# Fitting an antibody to a HicA family toxin

This site poses a problem of mixed chemistry. An arginine and two acidic side chains sit among nonpolar residues on helical surfaces, so a binder must cover greasy patches while giving each charge a partner in exchange for the water it displaces. The target is a bacterial HicA family toxin from a type II toxin-antitoxin system, and the binder is an antibody Fv.

Target sequence: MSSLPSVSGMDAIRAFAAHGFELDRVTGSHHILKKDGHAYLLSVPVHGNQSLKSGTLRGLIRASGLTVDQFREALG

Starting design: VH: EVQLVESGGGLMRPGGSLKLSCAASGFSFRPSGFSWVRQTPEKRLEWVAYISARSSFTYYADTEKGRFTISRDNAKNTLYLQLSSLKIEDTAMYYCVRDKFIPKGYFYWGQGTSVTVSS VL: DIKMTQSPSSMYASLGERVTFTCKASQDGGDMPSWFQQRPGKSPKTLIYRVPNKKDGVPSRFSGSGSGQDYSLTISSLEYEDMGVYFCLQDLLPPWTFGGGTKLELK

A model of the two together, with the target as the first chain:
């Protein structure tokens, strides 16, 4: 079981995109991601290089259906 | 020192098959993702395929979908690209590229191996 | 797909001049883009990653800037070894796409 990484909003978008999520739209500071056949949209806050809060990132990973390990694998 | 050494290129006829290899050294292979990138005779760079560290996901450019297979052998620190149903348009220098690490890190390029497809 | 448009396709410059390469993304690429240098007869090498970060060992005369859709690479004072082709890459959203390159020739 891997620890939660420290990543920015754009880092997370790149990782989710590797798993087939696509950019649907941008609303304010949020990038909305969708994936065909997946029930939930991902609303990723983007504030430059600022790291996502751990609760926000954990919620996004959970909504994506990925494990933390799968998310980490897409980081590099 | 990071080293990526490609091999397996050559002269092929259309419809042929070829397997490229990339031997890696000087870094931890297992946690790294990798890509194949090719450079056409016109010097354009085209991203071909990606494989994640544990091979849990792969991605292929649309033009190569169904004809090329990226794979890796973490025990041998080696990346592969199987080229099938070769076309003249596949003529290029093929580069092994180590993916960057998020949030820090950058792409490392190999030396390249040449593939020529001609009748 | 995010398209990366580099202009111009080639340029001439004299030693010591400031040279600026540009790359335009068709949609937001964030700070993910990289810049590569390919010297004649050699493989590409990373200069800039996650604009504006320089790879270790890259001379101080190189700098990257930009975000969103507009990115640039600047050589503050051109040296002979800077001859070659310069490429940008976006890797935020697949498929990952390169610009067409800008060839730099010394005059």
């Amino acid at each position: 079981m891997s620890s939660l990484p420290s990543v920015s909003g754009m880092d997370a978008i790149r990782a989710f995109a590797a798993h087939g999520f696509e950019l649907d739209r941008v609303t304010g500071s949020h990038h909305i991601l969708k994936k065909d056949g997946h029930a939930y949209l991902l609303s990723v806050p983007v504030h430059g290089n600022q790291s996502l809060k751990s609760g926000t990132l954990r919620g996004l990973i959970r909504a994506s259906g990925l494990t933390v390990d799968q998310f980490r694998e897409a980081l590099g | 020192e990071v080293q990526l050494v490609e091999s397996g290129g050559g002269l092929m006829r259309p419809g042929g098959s070829l397997k490229l290899s990339c031997a890696a050294s000087g870094f931890s292979f297992r946690p790294s993702g990798f890509s194949w990138v090719r450079q056409t005779p016109e010097k354009r760079l085209e991203w071909v395929a990606y494989i994640s560290a544990r091979s849990s996901f792969t991605y292929y450019a649309d033009t190569e979908k169904g004809r090329f297979t990226i794979s890796r052998d973490n025990a041998k620190n080696t990346l592969y690209l199987q080229l099938s149903s070769l076309k003249i348009e596949d003529t290029a220098m093929y580069y092994c590229v180590r993916d960057k690490f998020i949030p820090k890190g950058y792409f490392y390029w190999g030396q390249g191996t040449s593939v020529t497809v001609s009748s | 797909d995010i398209k990366m448009t580099q202009s111009p396709s080639s340029m001439y410059a004299s030693l010591g001049e400031r040279v600026t390469f540009t790359c335009k993304a068709s949609q937001d690429g964030g700070d993910m883009p990289s810049w590569f240098q390919q010297r004649p007869g050699k493989s590409p090498k990373t200069l800039i990653y996650r604009v504006p970060n320089k790879k270790d060992g890259v001379p101080s005369r190189f700098s990257g800037s930009g975000s969103g859709q507009d990115y640039s690479l600047t050589i503050s004072s051109l040296e002979y070894e800077d001859m070659g082709v310069y490429f940008c890459l976006q890797d935020l959203l697949p498929p990952w796409t390169f610009g067409g390159g800008t060839k730099l020739e010394l005059k």

All structures and binding outcomes here are computational estimates, and none has been measured. Numbering is sequential along each chain and follows no antibody scheme. Binder residues are labelled VH or VL, and all others belong to the target.

## The heavy-chain loops and their neighbors

The first step adds two mutations to the starting design, VH aspartate 99 to leucine and VH isoleucine 102 to valine, and is predicted to make binding much weaker. In the original CDR-H3, VH Asp99 forms a salt bridge with target Arg14, while VH Ile102 rests against Asp11 and Leu75 and shares a backbone hydrogen bond with the latter. The mutant cannot be placed reliably, so lost charge pairing and reduced packing are only plausible causes.

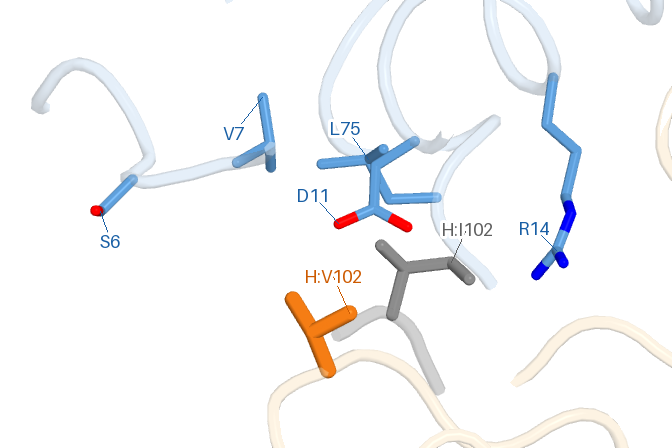
VH isoleucine 102 to valine near target Asp11, Arg14 and Leu75, with the old side chain gray, the new one orange and target residues blue. The close-ups each come from a single predicted structure, whose polar contacts are dashed; only those that persist from model to model count as bonds in the text.

If VH glycine 33 to arginine and VH alanine 53 to valine are introduced instead, the prediction is severe impairment. VH Gly33 in CDR-H1 bonds backbone to backbone with Gly76, and VH Ala53 in CDR-H2 grazes Glu73. Larger residues may not fit here, although no dependable structure emerges to show it.

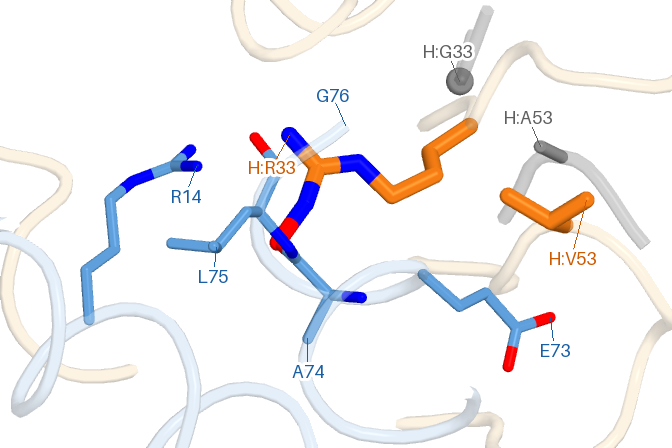
VH glycine 33 to arginine and VH alanine 53 to valine near target Glu73 and Gly76.

Carrying VH glycine 33 to phenylalanine and VH serine 52 to threonine, the binder is expected to bind far less readily. VH Ser52 originally hydrogen-bonds to Glu73, and the new contacts are too uncertain to read. Two chemically different replacements of VH Gly33 have now accompanied large losses, suggesting a need for a small residue.

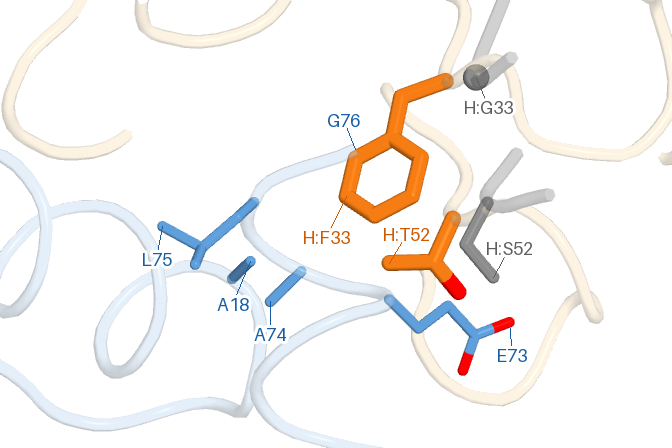
VH glycine 33 to phenylalanine and VH serine 52 to threonine near target Ala18, Glu73 and Gly76.

With VH serine 56 to glutamine and VL aspartate 31 to glutamate, the modelled association deteriorates sharply. VH Gln56 keeps a backbone hydrogen bond to Glu73 but lacks the one made by the serine hydroxyl. In CDR-L1, VL Glu31 trades a glancing contact with Asn49 for packing against Gly48, VL Asp28 gains a bond to target His31, and VL Met32 leaves Asp11. Either the missing hydroxyl or the light-chain rearrangement could be responsible.

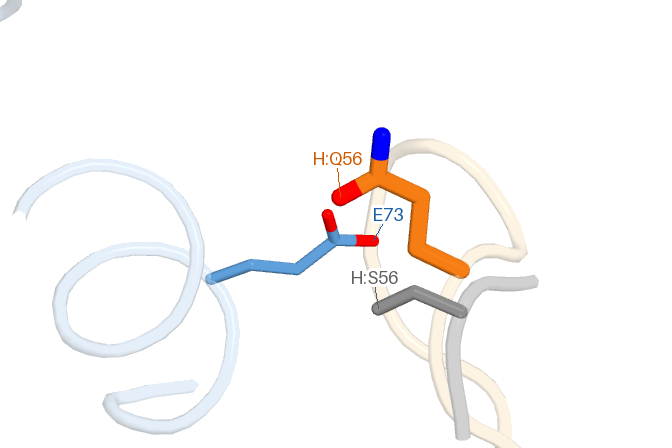
VH serine 56 to glutamine beside target Glu73.

## The surface around Met10 and Arg14

VL leucine 92 to tyrosine with VL leucine 93 to phenylalanine gives what is predicted to be a much worse binder. In CDR-L3, VL Phe93 extends beyond Leu23 to reach Ile13, Ala17, Glu22 and Leu33, but VL Tyr92 loses Ile13. VL Met32 also lets go of Asp11 and Arg14, and VH Ile102 loses its backbone bond to Leu75. The rings appear to win new contacts at the expense of more useful ones.

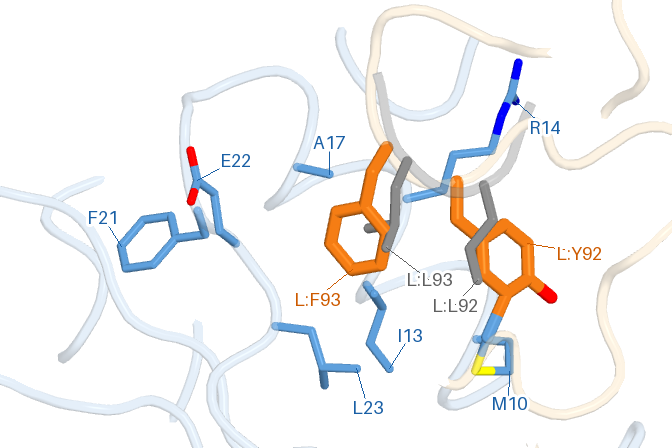
VL leucine 92 to tyrosine and VL leucine 93 to phenylalanine near target Met10, Ile13, Arg14 and Leu23.

Following VH serine 32 to tyrosine and VH lysine 100 to glycine, the complex is computed to be far less stable. VH Ser32 only brushes Gly76, whereas VH Lys100 lies against Arg14 despite their shared positive charge. Glycine removes that repulsion but also sacrifices packing and may loosen the loop. Without a reliable placement, the cause remains open.

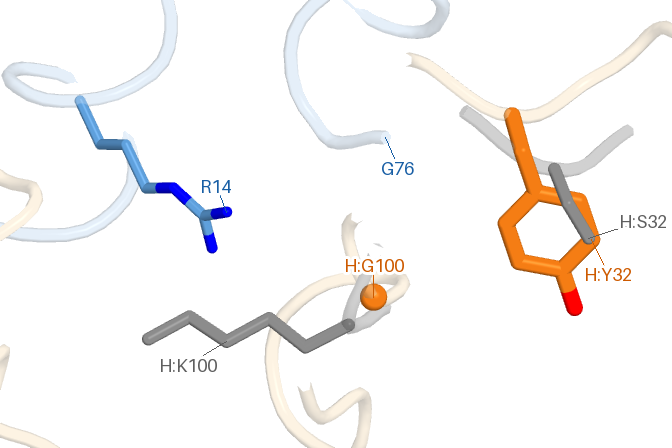
VH serine 32 to tyrosine and VH lysine 100 to glycine near target Arg14 and Gly76.

Adding VH aspartate 99 to glutamate and VL methionine 32 to tyrosine is expected to weaken binding greatly. The salt bridge survives, and VL Tyr32 still covers Met10, Asp11 and Arg14 while adding a hydrogen bond to Asp11. However, VH Lys100 leaves Arg14 and VL Leu92 leaves Ile13, so the larger side chains may displace their neighbors.

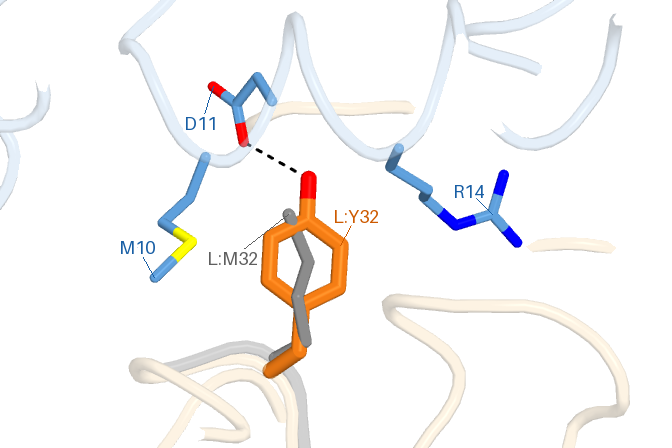
VL methionine 32 to tyrosine near target Met10, Asp11 and Arg14.

If VH aspartate 99 to alanine and VH phenylalanine 107 to leucine are introduced, the computed verdict is impairment, though milder than in the earlier steps. Alanine gives up the salt bridge, and leucine loses the ring's faint contact with Arg14. Leaving that arginine with fewer partners may account for the decline.

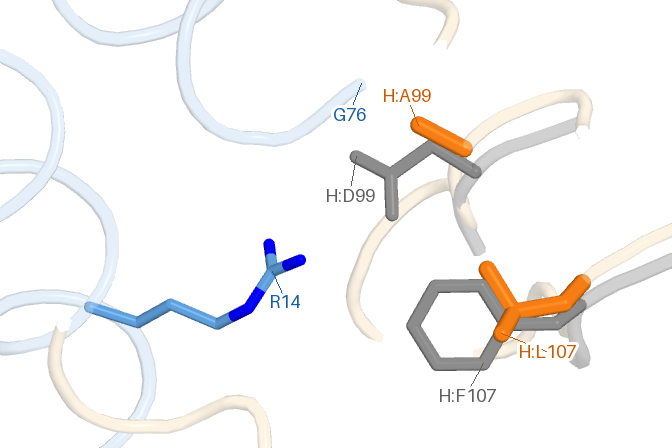
VH aspartate 99 to alanine and VH phenylalanine 107 to leucine near target Arg14 and Gly76.

## Ala17 and the target's C-terminal stretch

Given VH phenylalanine 101 to lysine and VL proline 94 to asparagine, the binder is predicted to bind more readily than the starting design. VH Phe101 lay against Gly76, whereas the lysine only skims Leu75. VL Pro94 rested on Ala17, and the asparagine now hydrogen-bonds to that residue's backbone, which a proline side chain cannot do. This bond is a plausible source of the gain, but neither mutation is tested alone. Both carry forward in the best design so far.

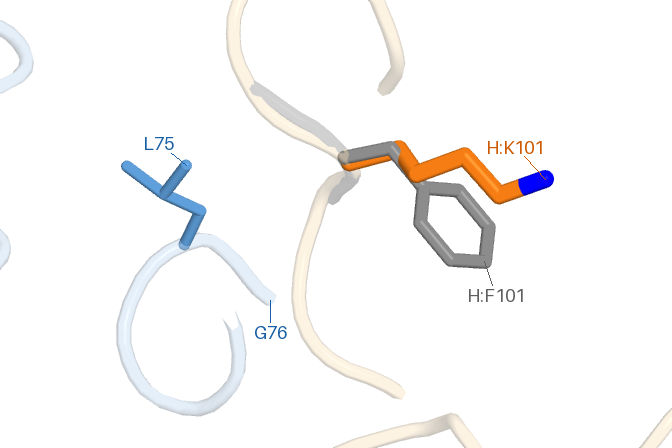
VH phenylalanine 101 to lysine near target Leu75 and Gly76.

With VH serine 52 to threonine and VH alanine 53 to serine, the modelled association improves further. Threonine preserves the hydroxyl and its bond to Glu73. VH Ser53 drops a backbone bond to Glu73 that the alanine had acquired, but the backbones of VH Ser55 and VH Ser56 now engage that glutamate, and VH Tyr50 settles against Ala18. CDR-H2 may therefore cradle the carboxylate better. The gain comes despite loss of the VH Asp99 salt bridge, and both mutations join the best design so far.

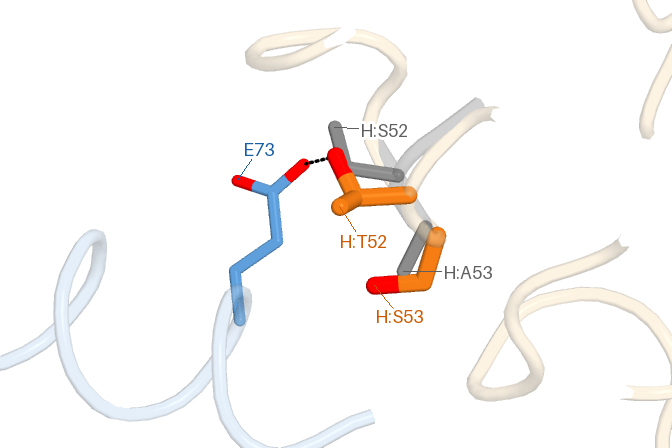
VH serine 52 to threonine and VH alanine 53 to serine beside target Glu73.

## The packing around Arg14 and Ala18

On this background, VH tyrosine 50 to phenylalanine with VL leucine 92 to phenylalanine makes a much worse binder in the prediction. VH Phe50 scarcely reaches Ala18, and VL Phe92 keeps Met10 and Ile13 but loses Arg14. The VH Asp99 salt bridge returns while the backbone bonds from VH Ser55 and VH Ser56 disappear, hinting that the hold on Glu73 matters more than that bridge.

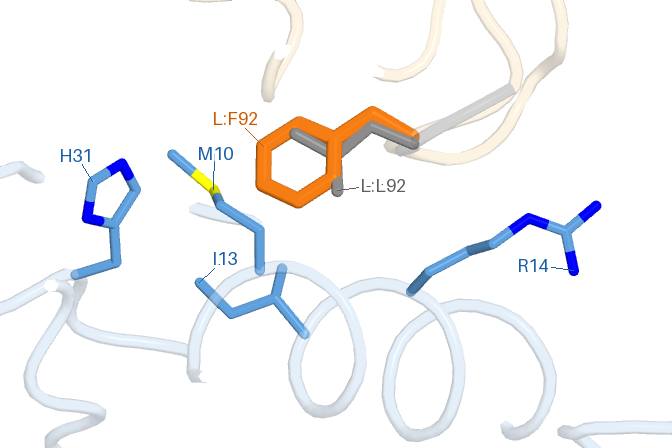
VL leucine 92 to phenylalanine near target Met10, Ile13 and Arg14.

Following VH aspartate 99 to glutamine and VH lysine 104 to serine, the complex is predicted to be less stable. Neither position has a lasting target contact in the best design so far, and the glutamine merely grazes Arg14. The contacts do not explain this result.

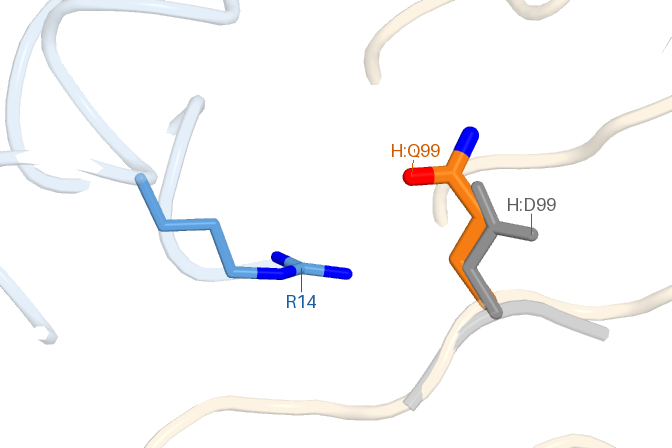
VH aspartate 99 to glutamine beside target Arg14.

Adding VH phenylalanine 57 to tyrosine and VL methionine 32 to phenylalanine is expected to make binding weaker. VH Phe57 spans Ala18, His19, Leu66, Gln70, Glu73 and Ala74, whereas tyrosine meets only Ala18, His19 and Gly20, perhaps because its hydroxyl is costly to bury. VL Phe32 also loses the methionine's contact with Asp11, so either mutation could contribute.

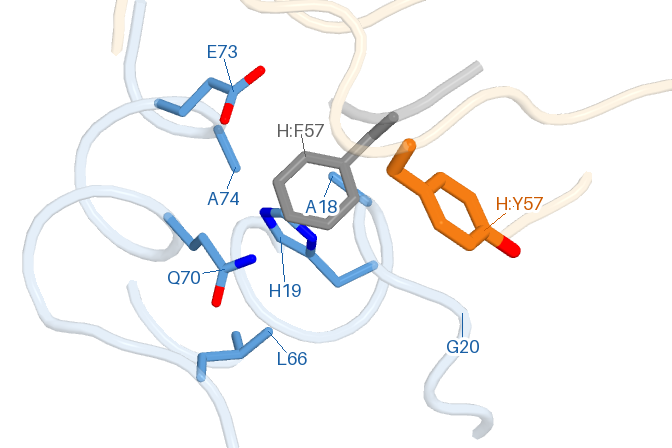
VH phenylalanine 57 to tyrosine near target Ala18, His19, Leu66 and Ala74.

If VH isoleucine 102 to leucine and VL tryptophan 96 to aspartate are introduced, predicted binding is strongly impaired. Both positions lose contact with Arg14, although the leucine retains Asp11 and Leu75. VH Lys100 shifts to Gly76 as VH Lys101 moves onto Arg14. Aspartate might seem a natural partner for arginine, but it forms no salt bridge here and probably cannot replace the broad surface of tryptophan.

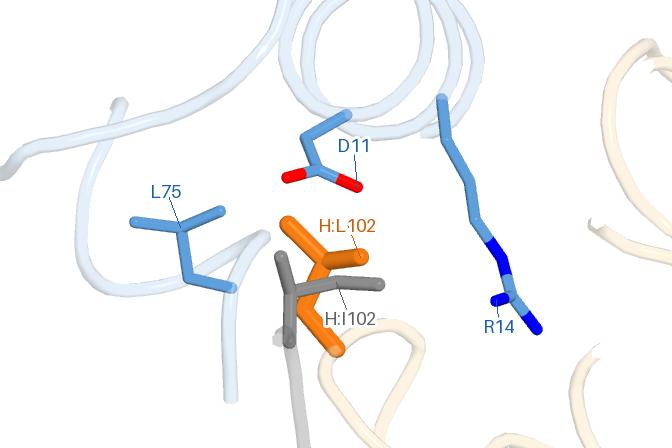
VH isoleucine 102 to leucine near target Asp11, Arg14 and Leu75.

Bearing VH phenylalanine 57 to tyrosine and VL glycine 30 to aspartate, the binder is computed to bind far less readily. VL Gly30 lies at the edge of Met10, where a charged side chain may be unwelcome, and the tyrosine may again disturb the phenylalanine's broad contact. The modelled complex is too uncertain to confirm either idea.

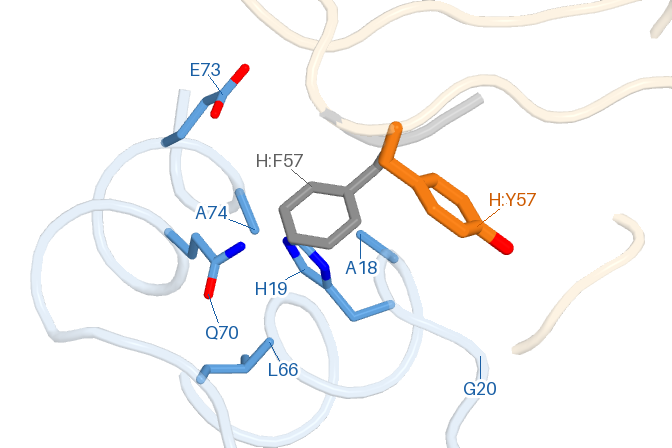
VH phenylalanine 57 to tyrosine near target Ala18, His19, Gln70 and Glu73.

With VH lysine 100 to phenylalanine and VH isoleucine 102 to leucine, the predicted association deteriorates greatly. Phenylalanine still lies against Arg14, now without charge repulsion, and leucine keeps the isoleucine's partners and backbone bond. Nothing in these contacts accounts for the loss.

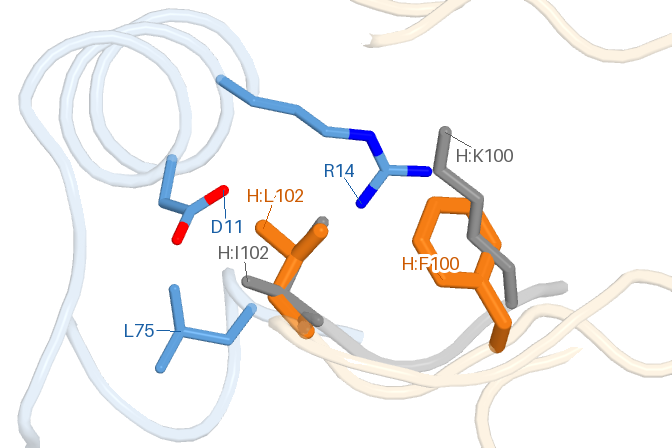
VH lysine 100 to phenylalanine and VH isoleucine 102 to leucine near target Asp11, Arg14 and Leu75.

## The whole interface

The best design overall combines VH serine 52 to threonine, VH alanine 53 to serine, VH phenylalanine 101 to lysine and VL proline 94 to asparagine. Its interface is modelled with confidence, and it is predicted to bind far better than the starting design.

Final design: VH: EVQLVESGGGLMRPGGSLKLSCAASGFSFRPSGFSWVRQTPEKRLEWVAYITSRSSFTYYADTEKGRFTISRDNAKNTLYLQLSSLKIEDTAMYYCVRDKKIPKGYFYWGQGTSVTVSS VL: DIKMTQSPSSMYASLGERVTFTCKASQDGGDMPSWFQQRPGKSPKTLIYRVPNKKDGVPSRFSGSGSGQDYSLTISSLEYEDMGVYFCLQDLLNPWTFGGGTKLELK

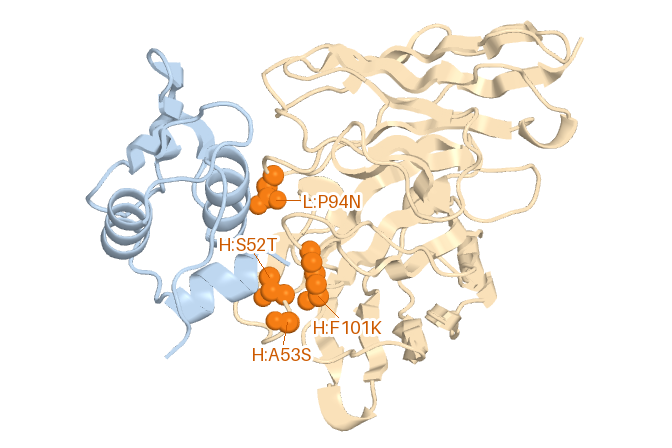
The final complex, with the target pale blue, the binder pale orange and side chains that differ from the start as orange spheres.

The predictions favor a binder that surrounds Glu73 with small hydroxyl side chains at VH 52 and 56 and backbone hydrogen bonds from VH 54 to 56, flanked by the rings of VH Tyr50 and VH Phe57. For Arg14, they favor a salt bridge from VL Asp91 and packing from VL Met32, VL Leu92, VL Trp96, VH Lys100 and VH Ile102. VL Arg50 pairs with Asp11, while VL Asn94 and VH Ile102 bond to the target backbone at Ala17 and Leu75.

The predictions disfavor designs with bulk at VH 33, aromatic rings at VL 32 or 92, tyrosine at VH 57 or aspartate at VL 96. Every tested replacement of VH Asp99, VH Lys100 or VH Ile102 also accompanies a decline. Because the mutations come in pairs, these preferences are inferences, but together they favor refining hydrogen bonds while preserving the existing fit around Arg14.